The target is the hydrogenase maturation factor HypA from Pseudomonadota: MSLTEGVVRILEDQAAEHGFTRVKTVWLEIGELSTVVPESMEFCFDAVARGNPLTEGAKLEIIRVPGTAWCMDCSKSVHVTSRVDLCPDCGGAKLAVTTGEEMRIKEMEVE

The starting binder is an antibody Fv: VH: QITLKESGPTLVKPTQTLTLTCTFSGFKYRVHDGDSSWIRQPPGKALEWLALIYGDDDKKNNPSLKSRLTVTKDTSKNQVVLTMTNMDPVDTATYYCARDDDKDRKEYWGQGTLVTVSS VL: DIQMTQSPSSLSTSVGDRVTITCRASQGIKNFLAWYQQKPGKAPKLLIYEASKLASGVASRFSGSGSGTDFTFTISSLQPEDVATYFCQQKLNQPYTFGQGTKLEIK

The two are predicted to dock like this:
Amino acid sequence: MSLTEGVVRILEDQAAEHGFTRVKTVWLEIGELSTVVPESMEFCFDAVARGNPLTEGAKLEIIRVPGTAWCMDCSKSVHVTSRVDLCPDCGGAKLAVTTGEEMRIKEMEVE
Amino acid sequence: QITLKESGPTLVKPTQTLTLTCTFSGFKYRVHDGDSSWIRQPPGKALEWLALIYGDDDKKNNPSLKSRLTVTKDTSKNQVVLTMTNMDPVDTATYYCARDDDKDRKEYWGQGTLVTVSS
Amino acid sequence: DIQMTQSPSSLSTSVGDRVTITCRASQGIKNFLAWYQQKPGKAPKLLIYEASKLASGVASRFSGSGSGTDFTFTISSLQPEDVATYFCQQKLNQPYTFGQGTKLEIK
């Protein structure tokens, strides 16, 4: 609920800045390594958006972003599926996540 | 109609700094920029990805060029700017900007601008 | 960096023929692969994303398949307007590297 309310606040701020009065679609990037469950986000967005003239009837589209990390032992970027993965190439644990923790508005269609 | 256009110098001397501007138009009912990229193509050669700037101003640069590249944006002007320092003749290429359109499942590219690096 | 290797480097064939171009990644990229068409003097145009999904407005004679390291791009029946250079690009790991390209010509 608080994350979804945060998204709606961003939409309200953008509406004030850009002068639009209705949101039709929001494309939200959610990283594979994020703790956010996409189905839960969709459900909560529908609930929070209802009754707000700006967001009533708006669609939420989710885009998944793959997880990547820099392996310090291999000195290269590798694909990871969780924050606790070991390097798939060398088995080392010295990984610094570089992508996949995102939750950001990528784009919106407005009126 | 959505369009992108690269602008900036077409001739640069070695060691100089290149600044290119990508200007977007036709995004009237679209707000909060999608991801914008810079790509170059040396004459007759493969495309090379240079940089990406996200809608929230996070950015990623090609590691082979990262100390030379700066990407910034000005959402109020619908512009993304690439700055590349210490230009060399091997950097001669056509430079493109590109942006995703999530609604239409398309990528929009500028027509490209040829930048020649020579004395 | 993930290297992308295309094959063949050039291809000459007849209108109506089936065209197949392959792309191999130096490591697994799941389905994060795109195919582009580039005509002389023009910017690339996205044809296929996520290995097999057709971009909007792209003719159905274009298709893609594969996952992991081996990918295939197909034109089911070559048309005169398909003369171009075709590139793959991996979009899993930055830098998002491109293949060297395949130049397609009509005999």

VH lies along HypA's strand from Arg104 to Glu111 and reaches helical His18, while VL covers loop residue Pro66 and strand residues Thr68, Ser77 and His79. Binder residues are marked VH or VL and numbered sequentially along each chain; unmarked residues are HypA's. Every structure and binding outcome here comes from computation, without experimental measurement.

Problem: VH Arg30 forms a salt bridge with Glu107 and touches Glu109; VL Asn93 touches Thr68 and hydrogen-bonds to Ser77. What do VH R30D and VL N93D do?

Solution: Predicted binding is sharply reduced. No reliable pose emerges, though repulsion between VH Asp30 and the glutamates may contribute.

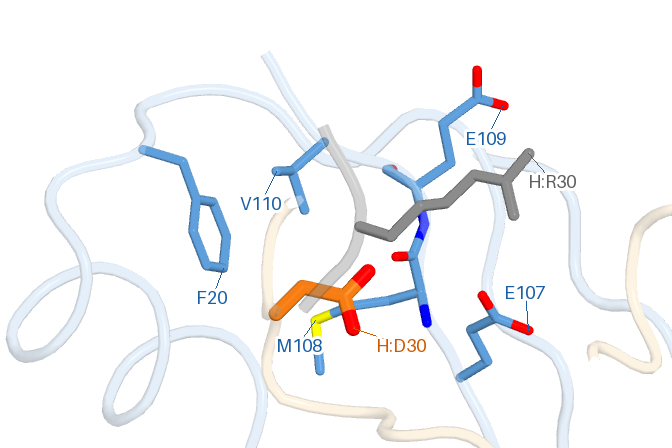
VH R30D, overlaid on the earlier pose near Glu107 and Glu109, with the old side chain gray, the new orange and target residues blue. Throughout, dashed lines are the polar contacts of just the one model drawn; the text follows the consensus of the predictions, so the two can differ.

Problem: VL Lys30 pairs with Glu32 and touches His79; VL Phe32 rests on Pro66. How do VL K30S and VL F32V fare?

Solution: They greatly reduce predicted binding. The complex cannot be modelled confidently; both shorter side chains may fall short of their partners.

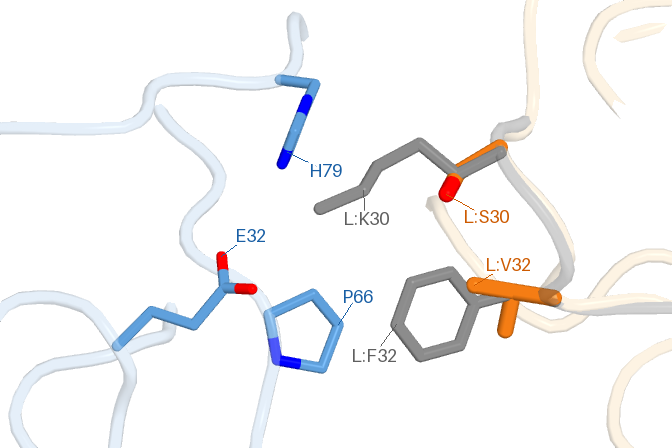
VL K30S and VL F32V, overlaid on the earlier pose near Glu32, Pro66 and His79.

Problem: VH Asp33 grazes Lys106, and VH Gly55 has no consistent contact. What follows from VH D33L and VH G55F?

Solution: Predicted binding is improved, and both replacements enter the working design, the best so far and the basis for subsequent comparison. VH Leu33 nestles against Gln14, Ile105 and Met108 and bonds backbone to backbone with Lys106, while VH Phe55 only brushes Gln14. Nonpolar burial probably helps, although neither replacement is tested alone.

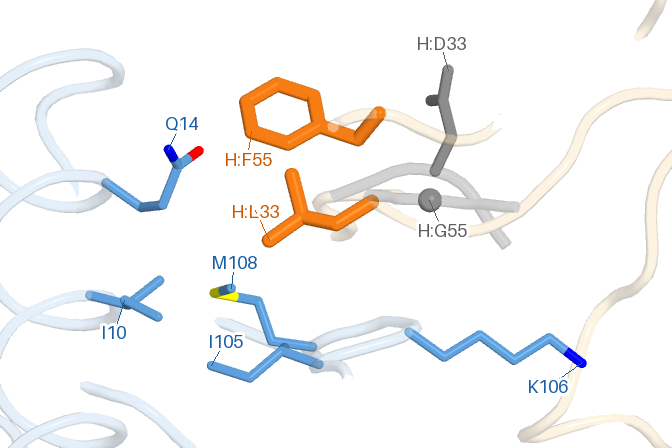
VH D33L and VH G55F near Gln14, Ile105, Lys106 and Met108.

Problem: VL Lys30 now only skims Glu32 and His79. What does VL K30F do?

Solution: Predicted binding is strongly reduced. The ring meets His79, but VL Gln27 and VL Asn93 lose hydrogen bonds to Ser77. Positive charge near Glu32 may help position the loop.

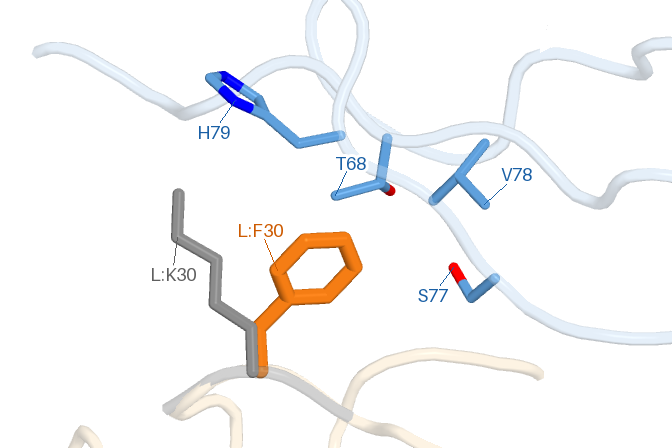
VL K30F near Ser77 and His79, with the old binder overlaid on the new pose.

Problem: VL Gln94 has no lasting target contact. How does VL Q94Y fare?

Solution: It improves predicted binding and joins the working design. The tyrosine lies against Thr99, where its broad ring probably buries additional surface.

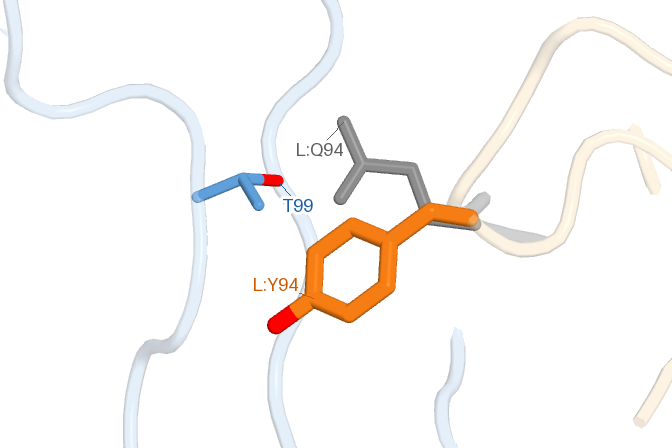
VL Q94Y beside Thr99.

Problem: VH Arg30 pairs with Glu107 and touches Glu109; VH Phe55 brushes Gln14. What about VH R30Y with VH F55R?

Solution: Predicted binding is much reduced. VH Tyr30 hydrogen-bonds to Glu109 and VH Arg55 pairs with Glu17, but the Glu107 bridge disappears, as does that between VH Lys103 and Glu109. The strand's charge pairs seem more valuable.

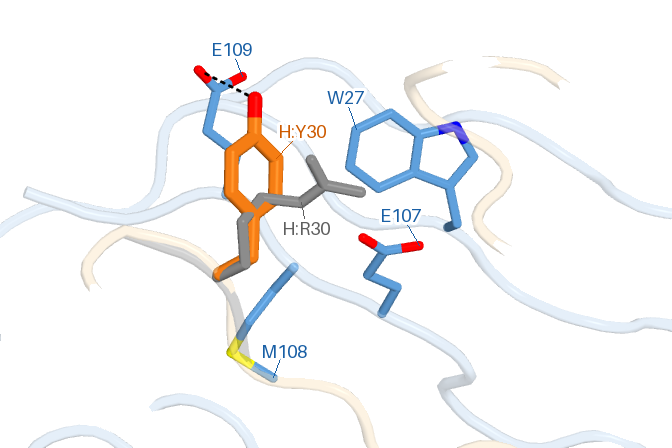
VH R30Y near Glu107 and Glu109.

Problem: VH Tyr54 leans on Arg104; VL Leu92 contacts Pro66, Thr68 and His79. What do VH Y54E and VL L92A change?

Solution: The pair sharply reduces predicted binding. VH Glu54 bridges to Arg104 while VH Asp58 lets go, and VL Ala92 keeps only His79. Swapping salt bridges probably cannot repay the lost packing.

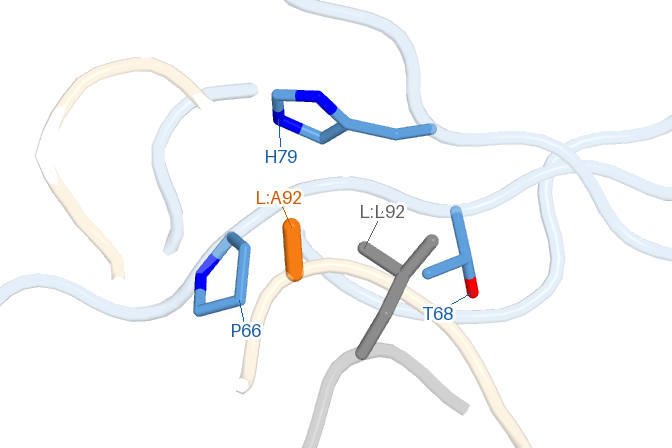
VL L92A near Pro66, Thr68 and His79.

Problem: VH Tyr29 meets Val110 through packing and a backbone hydrogen bond; VH Tyr54 contacts Arg104. How do VH Y29G and VH Y54I fare?

Solution: Predicted binding is reduced. VH Gly29 keeps only the backbone bond, VH Ile54 hardly reaches Arg104, and VH Asp56 loses its bridge to that arginine. Either missing ring could matter.

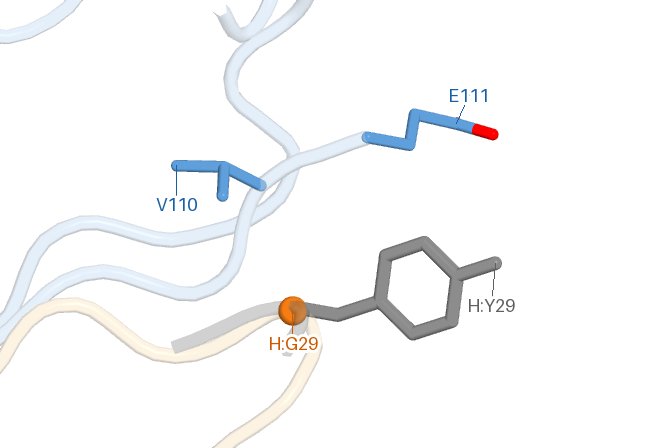
VH Y29G beside Val110 and Glu111.

Problem: VH Tyr29 holds Val110, and VL Leu92 spans Pro66, Thr68 and His79. What follows from VH Y29F with VL L92M?

Solution: This variant has reduced predicted binding. VH Phe29 retains just the backbone bond, VL Met92 misses Thr68, and VL Phe32 leaves His79. Branched leucine may fit better, but the effects are not separated.

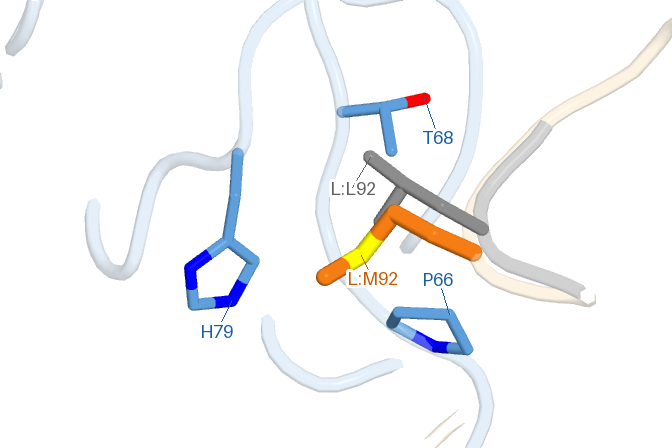
VL L92M near Pro66, Thr68 and His79.

Problem: VH Asp101 sits near the likewise negative Glu107. What does VH D101E do?

Solution: Predicted binding is greatly reduced. The repulsion persists and, despite gains elsewhere, VH Asp102 leaves Trp27 and VH Lys103 loses its Glu109 bridge. The longer acid probably displaces its loop neighbours.

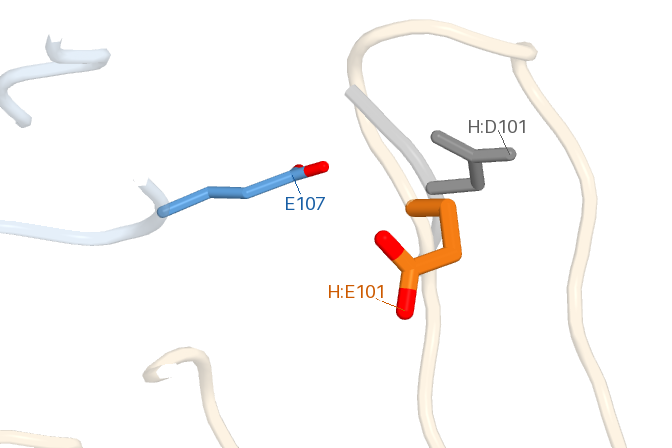
VH D101E beside Glu107.

Problem: VL Phe32 touches Pro66 and His79. How does VL F32L compare?

Solution: It reduces predicted binding. Leucine keeps Pro66 but not His79, suggesting that a flat ring covers this surface better.

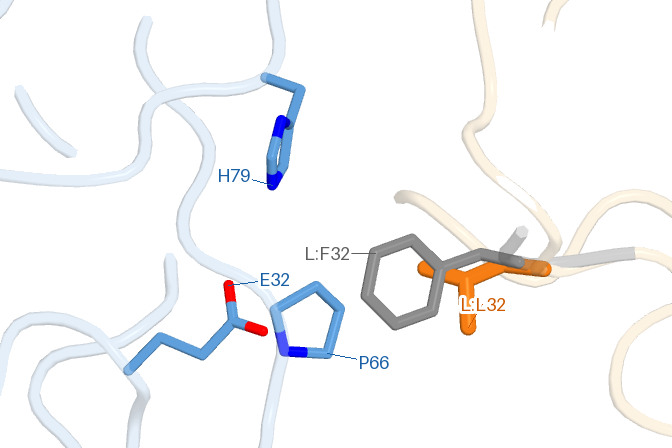
VL F32L near Glu32, Pro66 and His79.

Problem: VH Leu33 contacts Gln14, Ile105 and the Lys106 backbone; VL Tyr94 rests on Thr99. What about VH L33Y with VL Y94T?

Solution: Predicted binding is strongly reduced. VH Tyr33 hydrogen-bonds to Gln14 and touches Lys106 and Met108, but loses Ile105 and the backbone bond, while VL Thr94 loses steady contact. The first may be too bulky and the second too short.

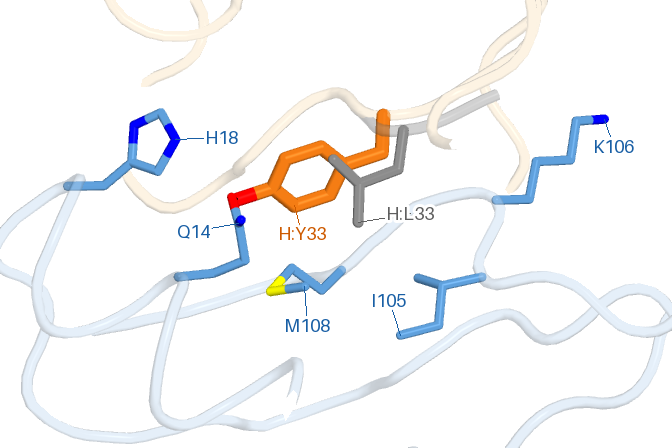
VH L33Y near Gln14, Ile105, Lys106 and Met108.

Problem: VH Val31 sits against His18, Phe20 and Met108; it and VH Gly34 bond to the backbones of Met108 and Lys106, respectively. What do VH V31M and VH G34V do?

Solution: Together they sharply reduce predicted binding. VH Met31 keeps the packing, but VH positions 31, 33 and 34 lose their backbone bonds. Added bulk likely pries the loop off the strand.

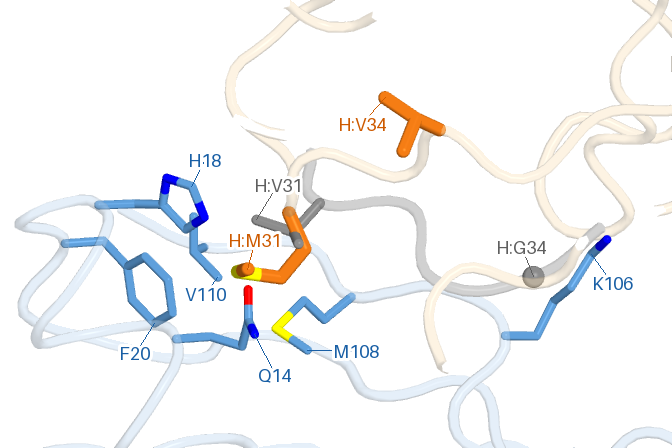
VH V31M and VH G34V near His18, Phe20, Lys106 and Met108.

Problem: VH Tyr29 holds Val110; VL Asn93 touches Thr68 and hydrogen-bonds to Ser77. How do VH Y29F and VL N93Y fare?

Solution: Predicted binding is improved, and the working design takes both. VH Phe29 adds Glu111 to its Val110 contacts. VL Tyr93 covers Thr68, Ser77 and Val78 and hydrogen-bonds to the His79 backbone. That reach may explain the gain, since VH Y29F also appears in a poorer variant, but neither replacement is isolated.

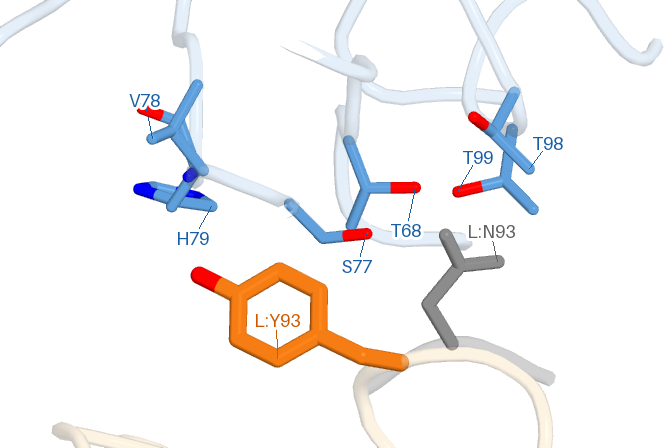
VL N93Y near Thr68, Ser77, Val78 and His79.

Problem: VL Gln27 hydrogen-bonds to the Ser77 backbone, and VL Lys30 touches His79. What follows from VL Q27L and VL K30Q?

Solution: Predicted binding is reduced. VL Leu27 disengages, its side chain unable to hydrogen-bond, and VL Gln30 only grazes His79. Losing either the bond or the charge could be responsible.

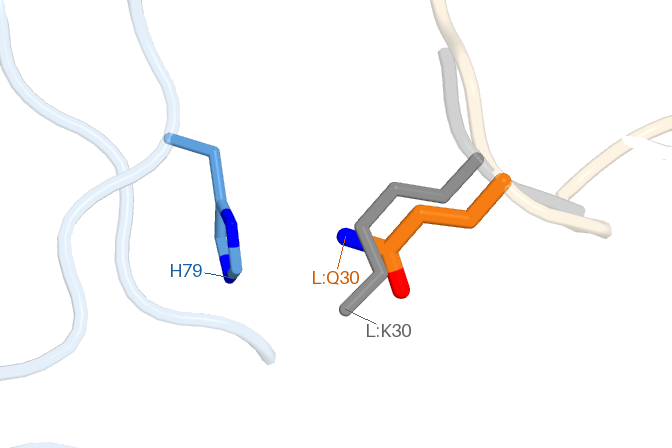
VL K30Q beside His79.

Problem: VH Lys103 lies against Trp27 and pairs with Glu109. What does VH K103W do?

Solution: Predicted binding is essentially unchanged, so lysine stays. Tryptophan touches both partners and hydrogen-bonds to Glu109, while VH Phe29 loses packing and VH Arg30 its salt bridge. Gains and losses may cancel.

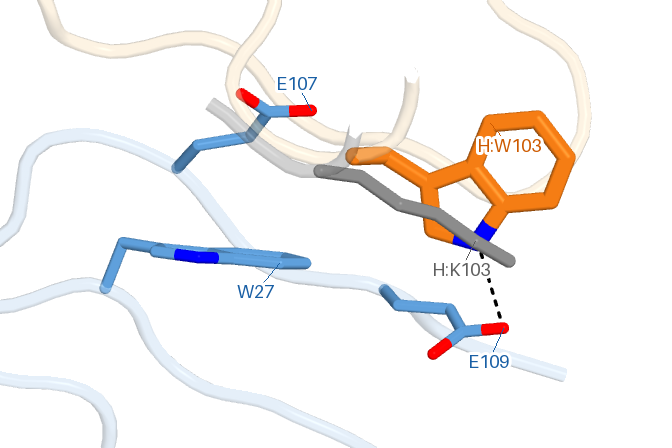
VH K103W near Trp27, Glu107 and Glu109.

Problem: VH Gly34 bonds to the Lys106 backbone, and VH Asp56 pairs with Arg104. What about VH G34E with VH D56S?

Solution: The result is reduced predicted binding. VH Glu34 keeps the bond and leans on Lys106, but VH Ser56 has no stable partner. The lost salt bridge plausibly outweighs the added packing.

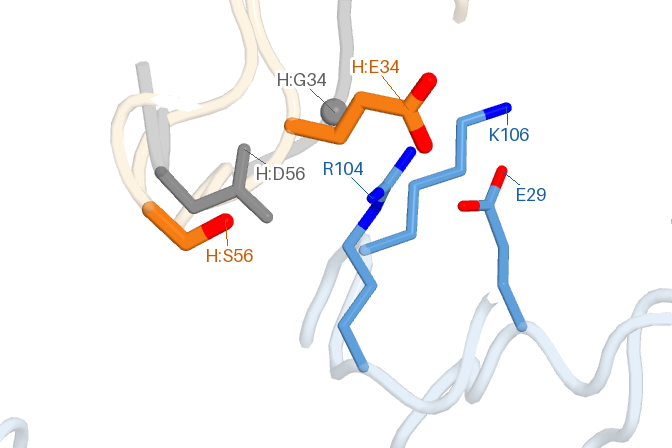
VH G34E and VH D56S near Glu29, Arg104 and Lys106.

The best design carries VH Y29F, D33L and G55F with VL N93Y and Q94Y, and its predicted binding is greatly improved over the start: VH: QITLKESGPTLVKPTQTLTLTCTFSGFKFRVHLGDSSWIRQPPGKALEWLALIYFDDDKKNNPSLKSRLTVTKDTSKNQVVLTMTNMDPVDTATYYCARDDDKDRKEYWGQGTLVTVSS VL: DIQMTQSPSSLSTSVGDRVTITCRASQGIKNFLAWYQQKPGKAPKLLIYEASKLASGVASRFSGSGSGTDFTFTISSLQPEDVATYFCQQKLYYPYTFGQGTKLEIK

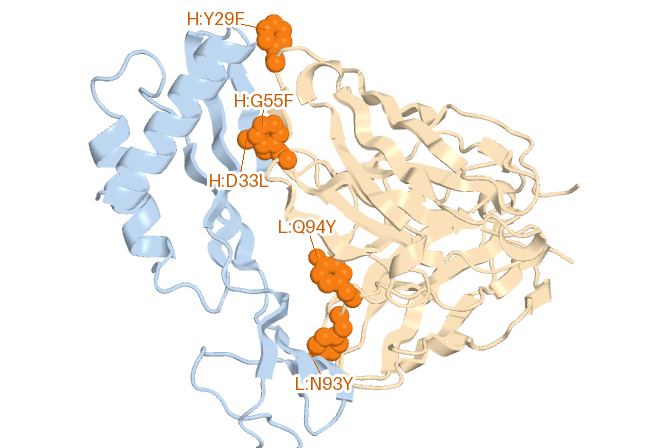
The final complex, with HypA pale blue, the binder pale orange and side chains that differ from the start as orange spheres.

The predictions favor backbone pairing of VH positions 29, 31, 33 and 34 with HypA's strand at Val110, Met108 and Lys106, using an aromatic residue, valine, leucine and glycine, respectively. Matching charges surround it: VH Asp56 and VH Asp58 face Arg104 alongside VH Tyr54, VH Asp100 and VH Asp102 face Lys106, VH Arg30 faces Glu107, and VH Lys103 faces Glu109, where tryptophan serves about equally.

In VL, they favor rings at 32, 93 and 94 against Pro66, the Ser77 strand and Thr99, with leucine at 92, glutamine at 27 and lysine at 30. They disfavor crowding the paired backbone, lengthening VH Asp101, trimming packed side chains and giving up salt bridges to Arg104 or Glu107. Preferences drawn from paired replacements are less certain than those tested singly.